The target was a bacterial DUF4143 domain-containing protein, possibly a single domain of a longer chain. Its site was a mostly helical surface, with exposed leucines and a tryptophan bordered by polar and charged residues.

Target sequence: MERHDISHPKALTDCVDHSLVSSVSSGILTNTGHLLENLVFTALRRLCPDISYYRTRGGREVDFIVTLRGRSRMLVQACESLAEPQTRKREISALSEAMEEQGLTDGTIVTRNEDERLETPGGVINILPAWRFLLELPESAE

The starting design was a 66-residue minibinder: QRRELIRRLREAIRAERAEFRRYLRERMRLQERGDEDPFDEEALERMLAMMERLSRMWQELRRAQQ

Structure prediction before any mutation:
């Protein structure tokens, strides 16, 4: 783990190495949920070596907080499906809280198949299918 | 020989990226038609494998450019 690039002191939350999380959580997630989370992590890790979880003051978690070169901070959840209402509410609440704490007006939830632009009082939550999220990410080695 | 390695890595990365993007567009078209689940376990495994290969090649390219 590179300790460095603390260009974002506002988020002095834990800097847990996501590679360990993928290994530990495989027994709890569905296989497709695990694969989706790993896919998002791997795509983001390629662009930003200092990827970490974000934990809000209220104890809610957002899977990834990253800063891509030349861009503002991004908050990204990986969630296989938002069809279950409790899951949907939990994911949106956690992301909205993190957005407020980070002063961001956008957040992203990557899903298998859902595509929705959700306007909230604190900003826009973009619910994207994995193919669209991956195609819209920049390439770091151009 | 470092220049040749860099050139071959760039070419390989470009080819793999094009294949990855072609695969993603194919999944997009399947979703639009509604015929099959475009993002089942096998598709996600394949996307992950391609992304991991790209990540390795980019890492190798950066190392070669040092």
């Amino acid at each position: 783990m590179e300790r460095h690039d603390i260009s974002h002191p506002k988020a002095l939350t834990d800097c847990v190495d996501h590679s360990l999380v993928s290994s530990v959580s495989s027994g709890i997630l569905t296989n497709t949920g695990h694969l989706l989370e790993n896919l998002v992590f791997t795509a983001l890790r390629r662009l930003c070596p200092d990827i970490s979880y974000y934990r809000t003051r209220g104890g809610r978690e957002v899977d990834f907080i990253v800063t891509l070169r030349g861009r503002s901070r991004m908050l990204v959840q990986a969630c296989e499906s938002l069809a279950e209402p409790q899951t949907r509410k939990r994911e949106i609440s956690a992301l909205s809280e993190a957005m407020e704490e980070q002063g961001l007006t956008d957040g992203t939830i990557v899903t298998r198949n859902e595509d929705e632009r959700l306007e909230t009082p604190g900003g826009v939550i973009n619910i994207l299918p994995a193919w669209r999220f991956l195609l819209e990410l920049p390439e770091s080695a151009e | 020989q470092r220049r040749e390695l860099i050139r071959r890595l760039r070419e390989a990365i470009r080819a793999e990226r094009a294949e990855f993007r072609r695969y993603l567009r194919e999944r997009m078209r399947l979703q639009e038609r509604g015929d099959e689940d475009p993002f089942d376990e096998e598709a996600l495994e394949r996307m992950l494998a391609m992304m991991e290969r790209l990540s390795r090649m980019w890492q190798e390219l950066r190392r070669a450019q040092q």

The binder's first helix lay along target Trp131, Leu134 and Leu135, its loop passed target Arg112 and Asn113, and its second helix followed the target from Thr32 to Arg46. All structures and binding effects here came from prediction and are presumably reasonable guesses, but none was measured. Each round mutated the parent sequence, meaning the best design up to that point.

In round 1, the model output for R21F/L44P was severely impaired binding, and the variant could not be placed reliably. Binder Arg21 had rested on target Leu135, and binder Leu44 on target Thr32, Leu35 and Arg112. Proline lacks a backbone amide hydrogen and may have disrupted the second helix, though the phenylalanine could also have contributed.

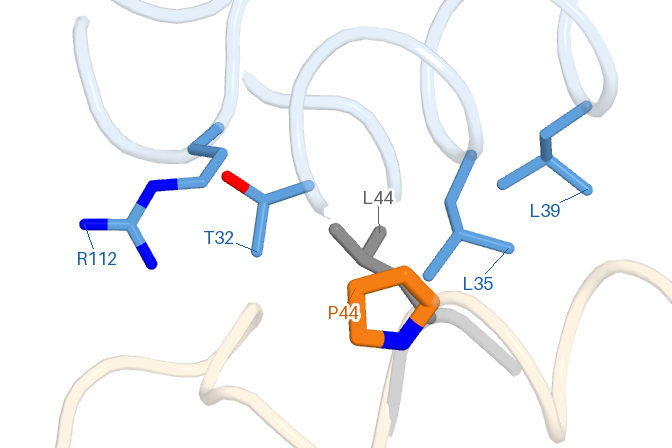
L44P laid onto the parent's pose near target Thr32, Leu35, Leu39 and Arg112, with the old side chain gray, the new one orange and target residues blue. These views use one predicted model apiece and draw its polar contacts as dashes; a bond that most other predictions lack is treated as absent in the text.

With E45L/R62K in round 2, the predicted association deteriorated. Binder Leu45 touched target Leu35 just as the glutamate had, but Lys62 lost the hydrogen bond that Arg62 had made to the backbone of target Arg46. Lysine kept the charge but lacked arginine's reach, a plausible source of the loss.

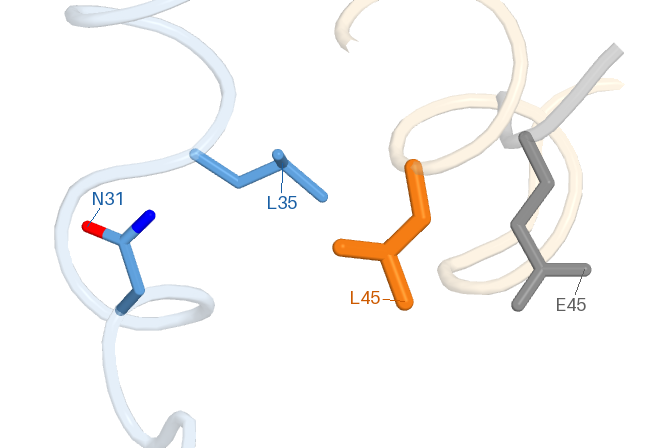
E45L beside target Asn31 and Leu35.

In round 3, the M28W/E41T variant's predicted affinity decreased sharply, and no dependable complex emerged. Binder Met28 had lain against target Trp131, and binder Glu41 against target Leu35. A rigid indole may have fitted poorly in place of flexible methionine, and threonine is a weaker helix former than glutamate, but the two effects could not be separated.

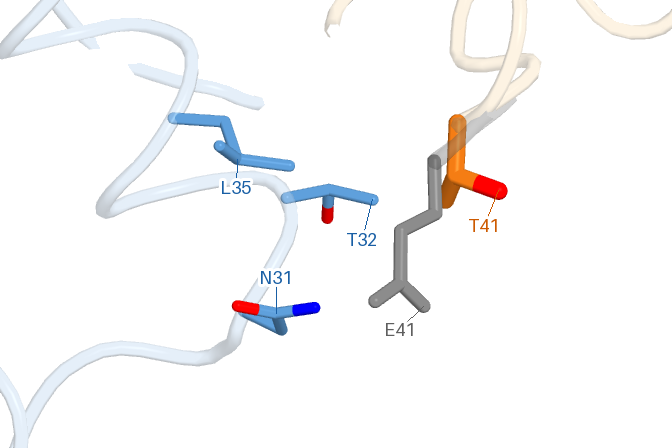
E41T laid onto the parent's pose near target Asn31, Thr32 and Leu35.

The model output for R17F/F39M in round 4 was greatly improved binding. On the first helix, Phe17 gave up the arginine's salt bridge to target Glu142, stayed against target Glu139 and reached target Arg46. In the loop, Met39 kept the phenylalanine's contacts with target Arg112 and Trp131, and added target Ala130 and a backbone hydrogen bond to target Asn113. Binder Arg25, Arg27 and Pro38 also joined the interface. Methionine's flexibility may have let the loop settle closer, although either mutation could have driven the gain. This variant became the parent sequence.

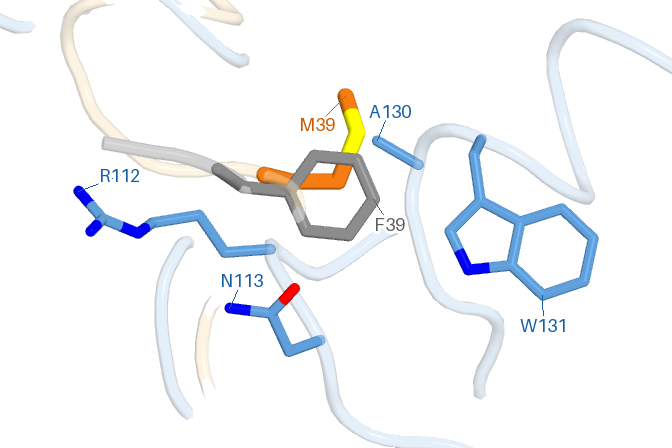
F39M among target Arg112, Asn113, Ala130 and Trp131.

With E41R/L44N in round 5, the association seemed to deteriorate badly, and the model found no convincing arrangement. Binder Glu41 had touched target Leu35, and binder Leu44 had covered target Leu35, Leu36 and Arg112. Asparagine was probably too polar for that patch, while the new arginine may have been repelled by target Arg112.

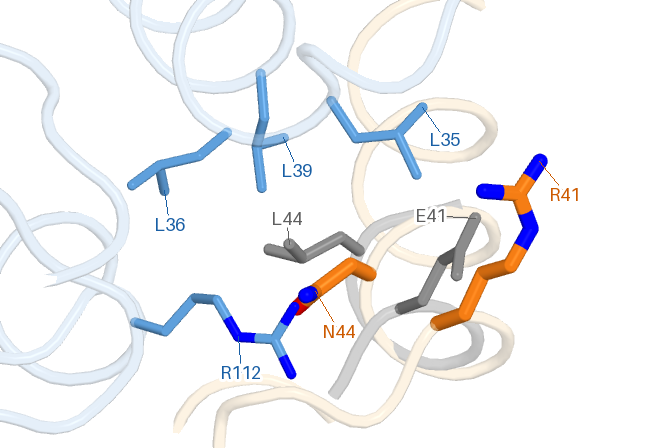
L44N and E41R laid onto the parent's pose near target Leu35, Leu36, Leu39 and Arg112.

In round 6, the E36D/D37E variant's computed affinity fell steeply, although both charges were conserved. Binder Glu36 had only grazed target Asn113, but Asp37 had formed a salt bridge with target Arg112 and a hydrogen bond with target Asn113. Neither replacement held a lasting contact. The binder shifted, and its Met39 came away from target Arg112, suggesting that the loop depended on side-chain length as well as charge.

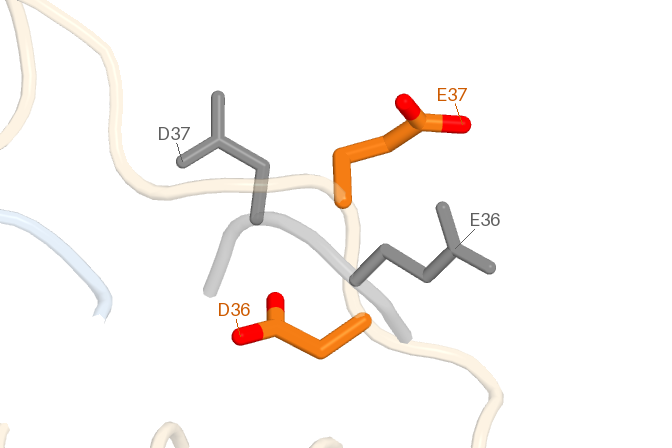
D37E and E36D, with the old binder laid onto the new pose and no target residue close enough to draw.

Round 7 introduced E36P/W58H, and the model output was improved binding. Binder Pro36 remained as marginal to target Asn113 as the glutamate had been, but may have stiffened the loop. On the second helix, His58 settled against target Arg46, which the bulkier tryptophan had only brushed in the parent. Both mutations were carried forward.

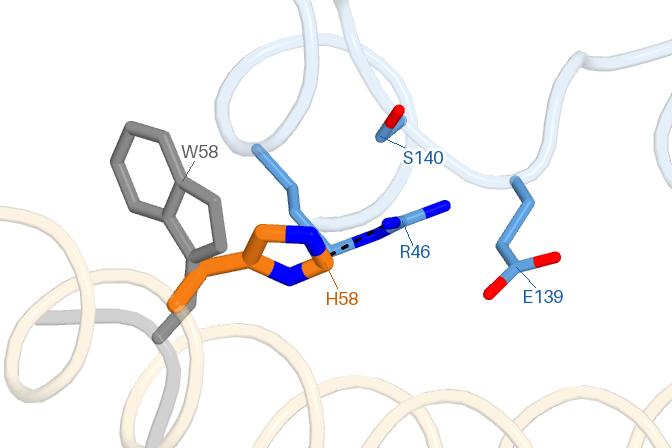
W58H beside target Arg46, Glu139 and Ser140.

With E41D/M51W in round 8, the modelled association weakened. Binder Asp41 left target Thr32, stayed on Leu35 and formed a salt bridge with target Arg112, while binder Asp37 lost its own bridge to that arginine. Binder Trp51 kept methionine's contacts with target Ala43 and Arg46 but lost Thr42. The new bridge thus seemed merely to replace an existing one, and the indole may have been too bulky.

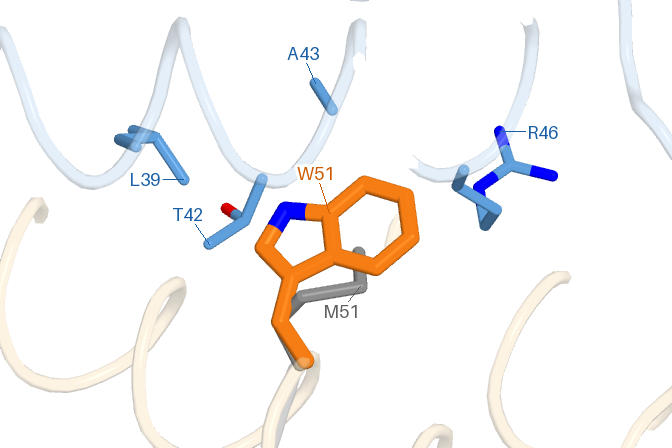
M51W near target Leu39, Thr42, Ala43 and Arg46, with the old binder laid onto the new pose.

In round 9, the Q31L/M39F variant's predicted affinity was maintained. Binder Leu31 lost the glutamine's hydrogen bond and packing with target Trp131, and the restored Phe39 kept only Trp131 among methionine's partners. New contacts elsewhere, including a salt bridge from binder Arg10 to target Glu142, may have compensated. The parent was retained, but the result cautioned against crediting methionine alone for round 4.

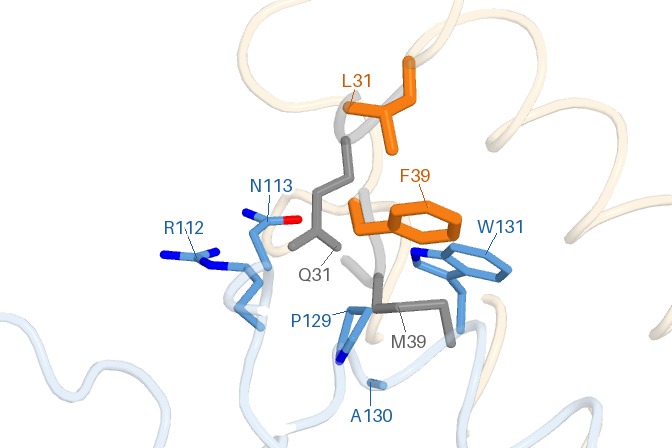
M39F and Q31L near target Arg112, Asn113, Pro129, Ala130 and Trp131.

The model output for I13M/M47R in round 10 was heavily impaired binding, with no trustworthy placement. Binder Ile13 had been peripheral, just reaching target Glu139, whereas binder Met47 had sat against target Leu39. Forcing a charge onto that hydrophobic surface seemed the likelier cause.

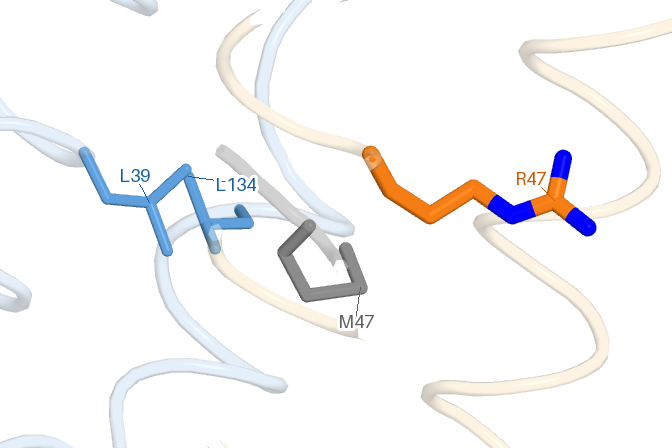
M47R laid onto the parent's pose near target Leu39 and Leu134.

With R21Y/R25W in round 11, the predicted association worsened. Both binder arginines had leaned on target Leu135, and Arg21 had hydrogen-bonded to its backbone. The variant docked differently: Tyr21 met target Leu35, Leu36, Leu39, Arg112 and Glu80, while Trp25 met target Thr32 and Leu35. The aromatic pair apparently drew the first helix to the patch normally occupied by the second.

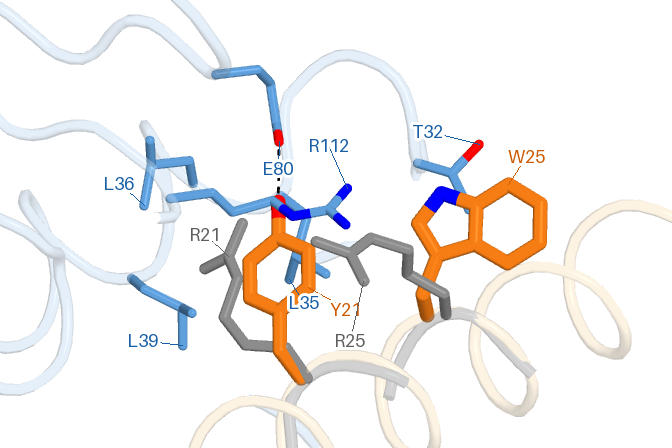
R21Y and R25W near target Thr32, Leu35, Leu36, Leu39, Glu80 and Arg112, with the old binder laid onto the new pose.

In round 12, the M28I/H58Y variant's expected affinity decreased greatly. Binder Ile28 still touched target Trp131, and Tyr58 kept target Arg46 while adding Ala141. Binder Arg21 lost its hydrogen bond to target Leu135, and binder Glu41 left target Thr32, but these modest changes did not explain so large a drop.

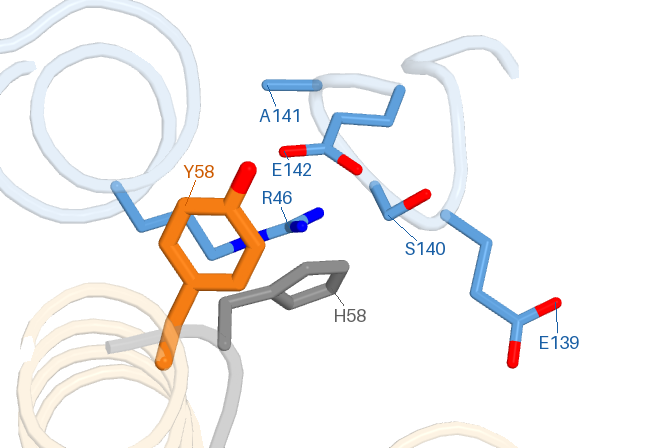
H58Y beside target Arg46, Glu139, Ser140, Ala141 and Glu142.

For M51L/E52L in round 13, the model output was essentially unaltered binding. Binder Leu51 held target Thr42 and Ala43 but no longer reached Arg46, and Leu52 skimmed target Thr42 as the glutamate had. Methionine's length therefore appeared dispensable, and the extra hydrophobic group had little to cover. The parent stayed in place.

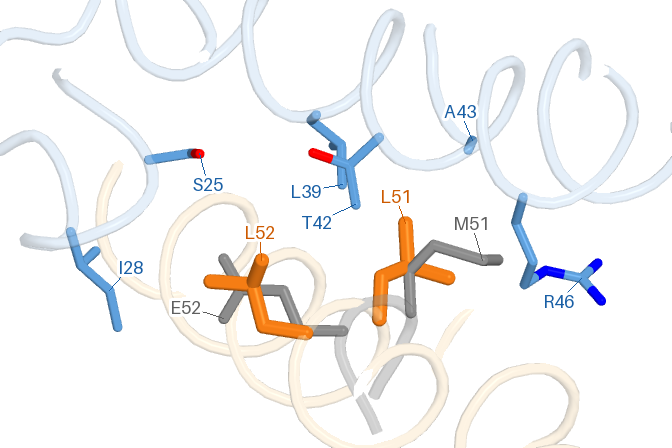
M51L and E52L near target Ser25, Ile28, Leu39, Thr42, Ala43 and Arg46.

With L54I/H58V in round 14, the association seemed to hold. Binder residue 54 stayed at the fringe of target Arg46, and Val58 made only slight contact where histidine had rested against it. A new salt bridge from binder Arg21 to target Glu139 may have offset this. Neither mutation was kept.

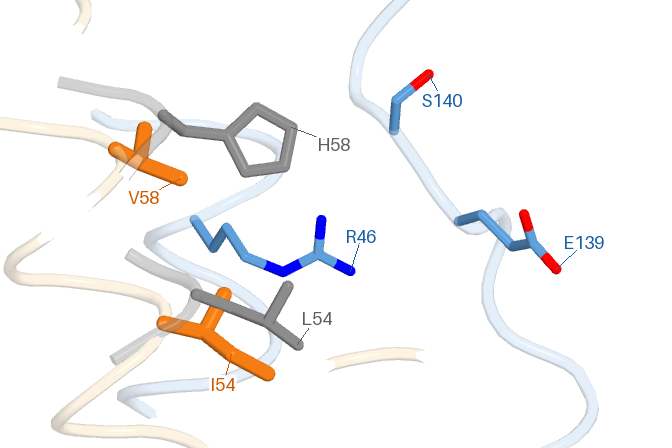
H58V and L54I near target Arg46, Glu139 and Ser140.

In round 15, the L44Y/L48S variant's predicted affinity decreased. Binder Tyr44 spread across target Thr32, Leu35, Leu36 and Leu39 and hydrogen-bonded to target Glu80, but lost leucine's contact with Arg112. Binder Ser48 scarcely reached target Asn38 and Leu39, which Leu48 had covered. The tyrosine's broader footprint may have been outweighed by that gap and by binder Met39 losing its bond to target Asn113.

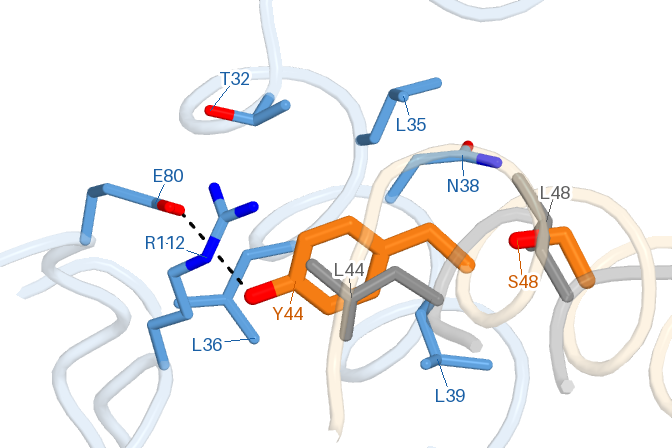
L44Y and L48S among target Thr32, Leu35, Leu36, Asn38, Leu39, Glu80 and Arg112.

The model output for E45L/M51A in round 16 was improved binding, and the variant became the parent sequence. Binder Leu45 placed a nonpolar side chain on target Leu35 where a charged one had been. Binder Ala51 kept only target Thr42, giving up Ala43 and Arg46. A better hydrophobic match or less crowding could have explained the gain. E45L had also been present in round 2, which cast further suspicion on R62K for that earlier loss.

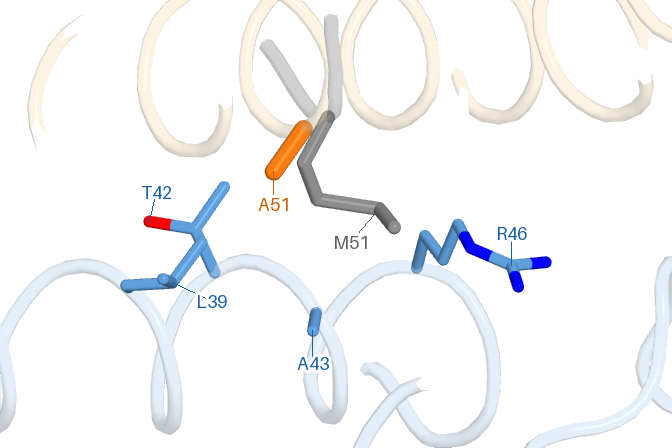
M51A beside target Leu39, Thr42, Ala43 and Arg46.

With L24V/Q31L in round 17, the computed association held about level. Binder Val24, though smaller than leucine, still contacted target Trp131, Leu134 and Leu135. Binder Leu31 gave up the hydrogen bond to target Trp131, and the loop lost its bonds to target Asn113. As in round 9, glutamine appeared replaceable, but the parent was retained.

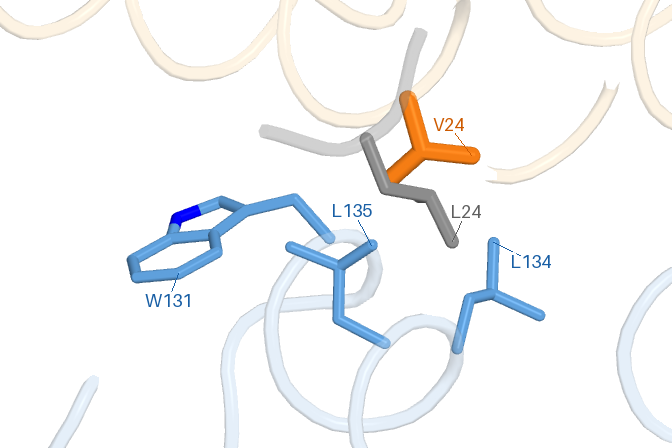
L24V against target Trp131, Leu134 and Leu135.

The best design overall came from round 16 and carried R17F/E36P/F39M/E45L/M51A/W58H. Its interface was modelled with confidence, and it was predicted to bind far better than the starting design.

Final sequence: QRRELIRRLREAIRAEFAEFRRYLRERMRLQERGDPDPMDEEALLRMLAMAERLSRMHQELRRAQQ

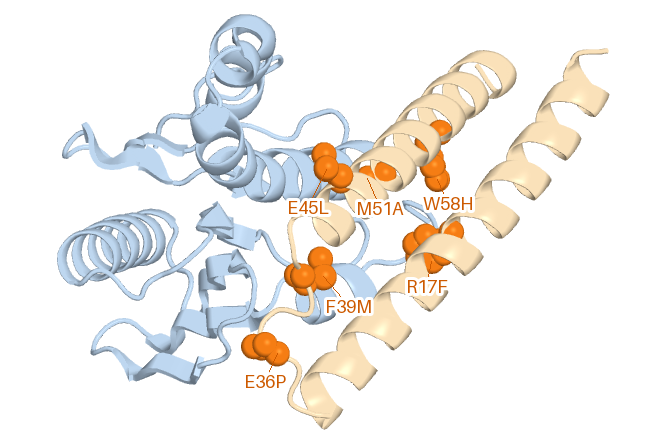
The final complex, with the target pale blue, the binder pale orange and side chains that differ from the start shown as orange spheres.

Because mutations came in pairs, preferences at single positions remained inferences. The predictions favored nonpolar cover for target Trp131, Leu134 and Leu135, supplied by binder Phe20, Leu24 and Met28. Valine was tolerated at binder position 24, whereas both variants that replaced Met28 fared very poorly. Arginines at binder positions 21 and 25 were preferred to an aromatic pair. At target Arg112 and Asn113, the predictions favored a loop with aspartate at position 37 and methionine at 39, although phenylalanine was tolerated there.

The target's Leu35 to Leu39 stretch appeared to want aliphatic partners, namely binder Leu44, Leu45, Met47 and Leu48, with Glu41 at the edge. Near target Thr42, alanine or leucine suited binder position 51 better than tryptophan seemed to. Around target Arg46, the favored binder residues were Phe17, His58 and Arg62, the last bonding to the target backbone. The changes to avoid, by these predictions, were proline or polar residues in the second helix's hydrophobic face, bulky aromatics at binder positions 28 and 51, and seemingly conservative swaps that altered the reach of Asp37 or Arg62.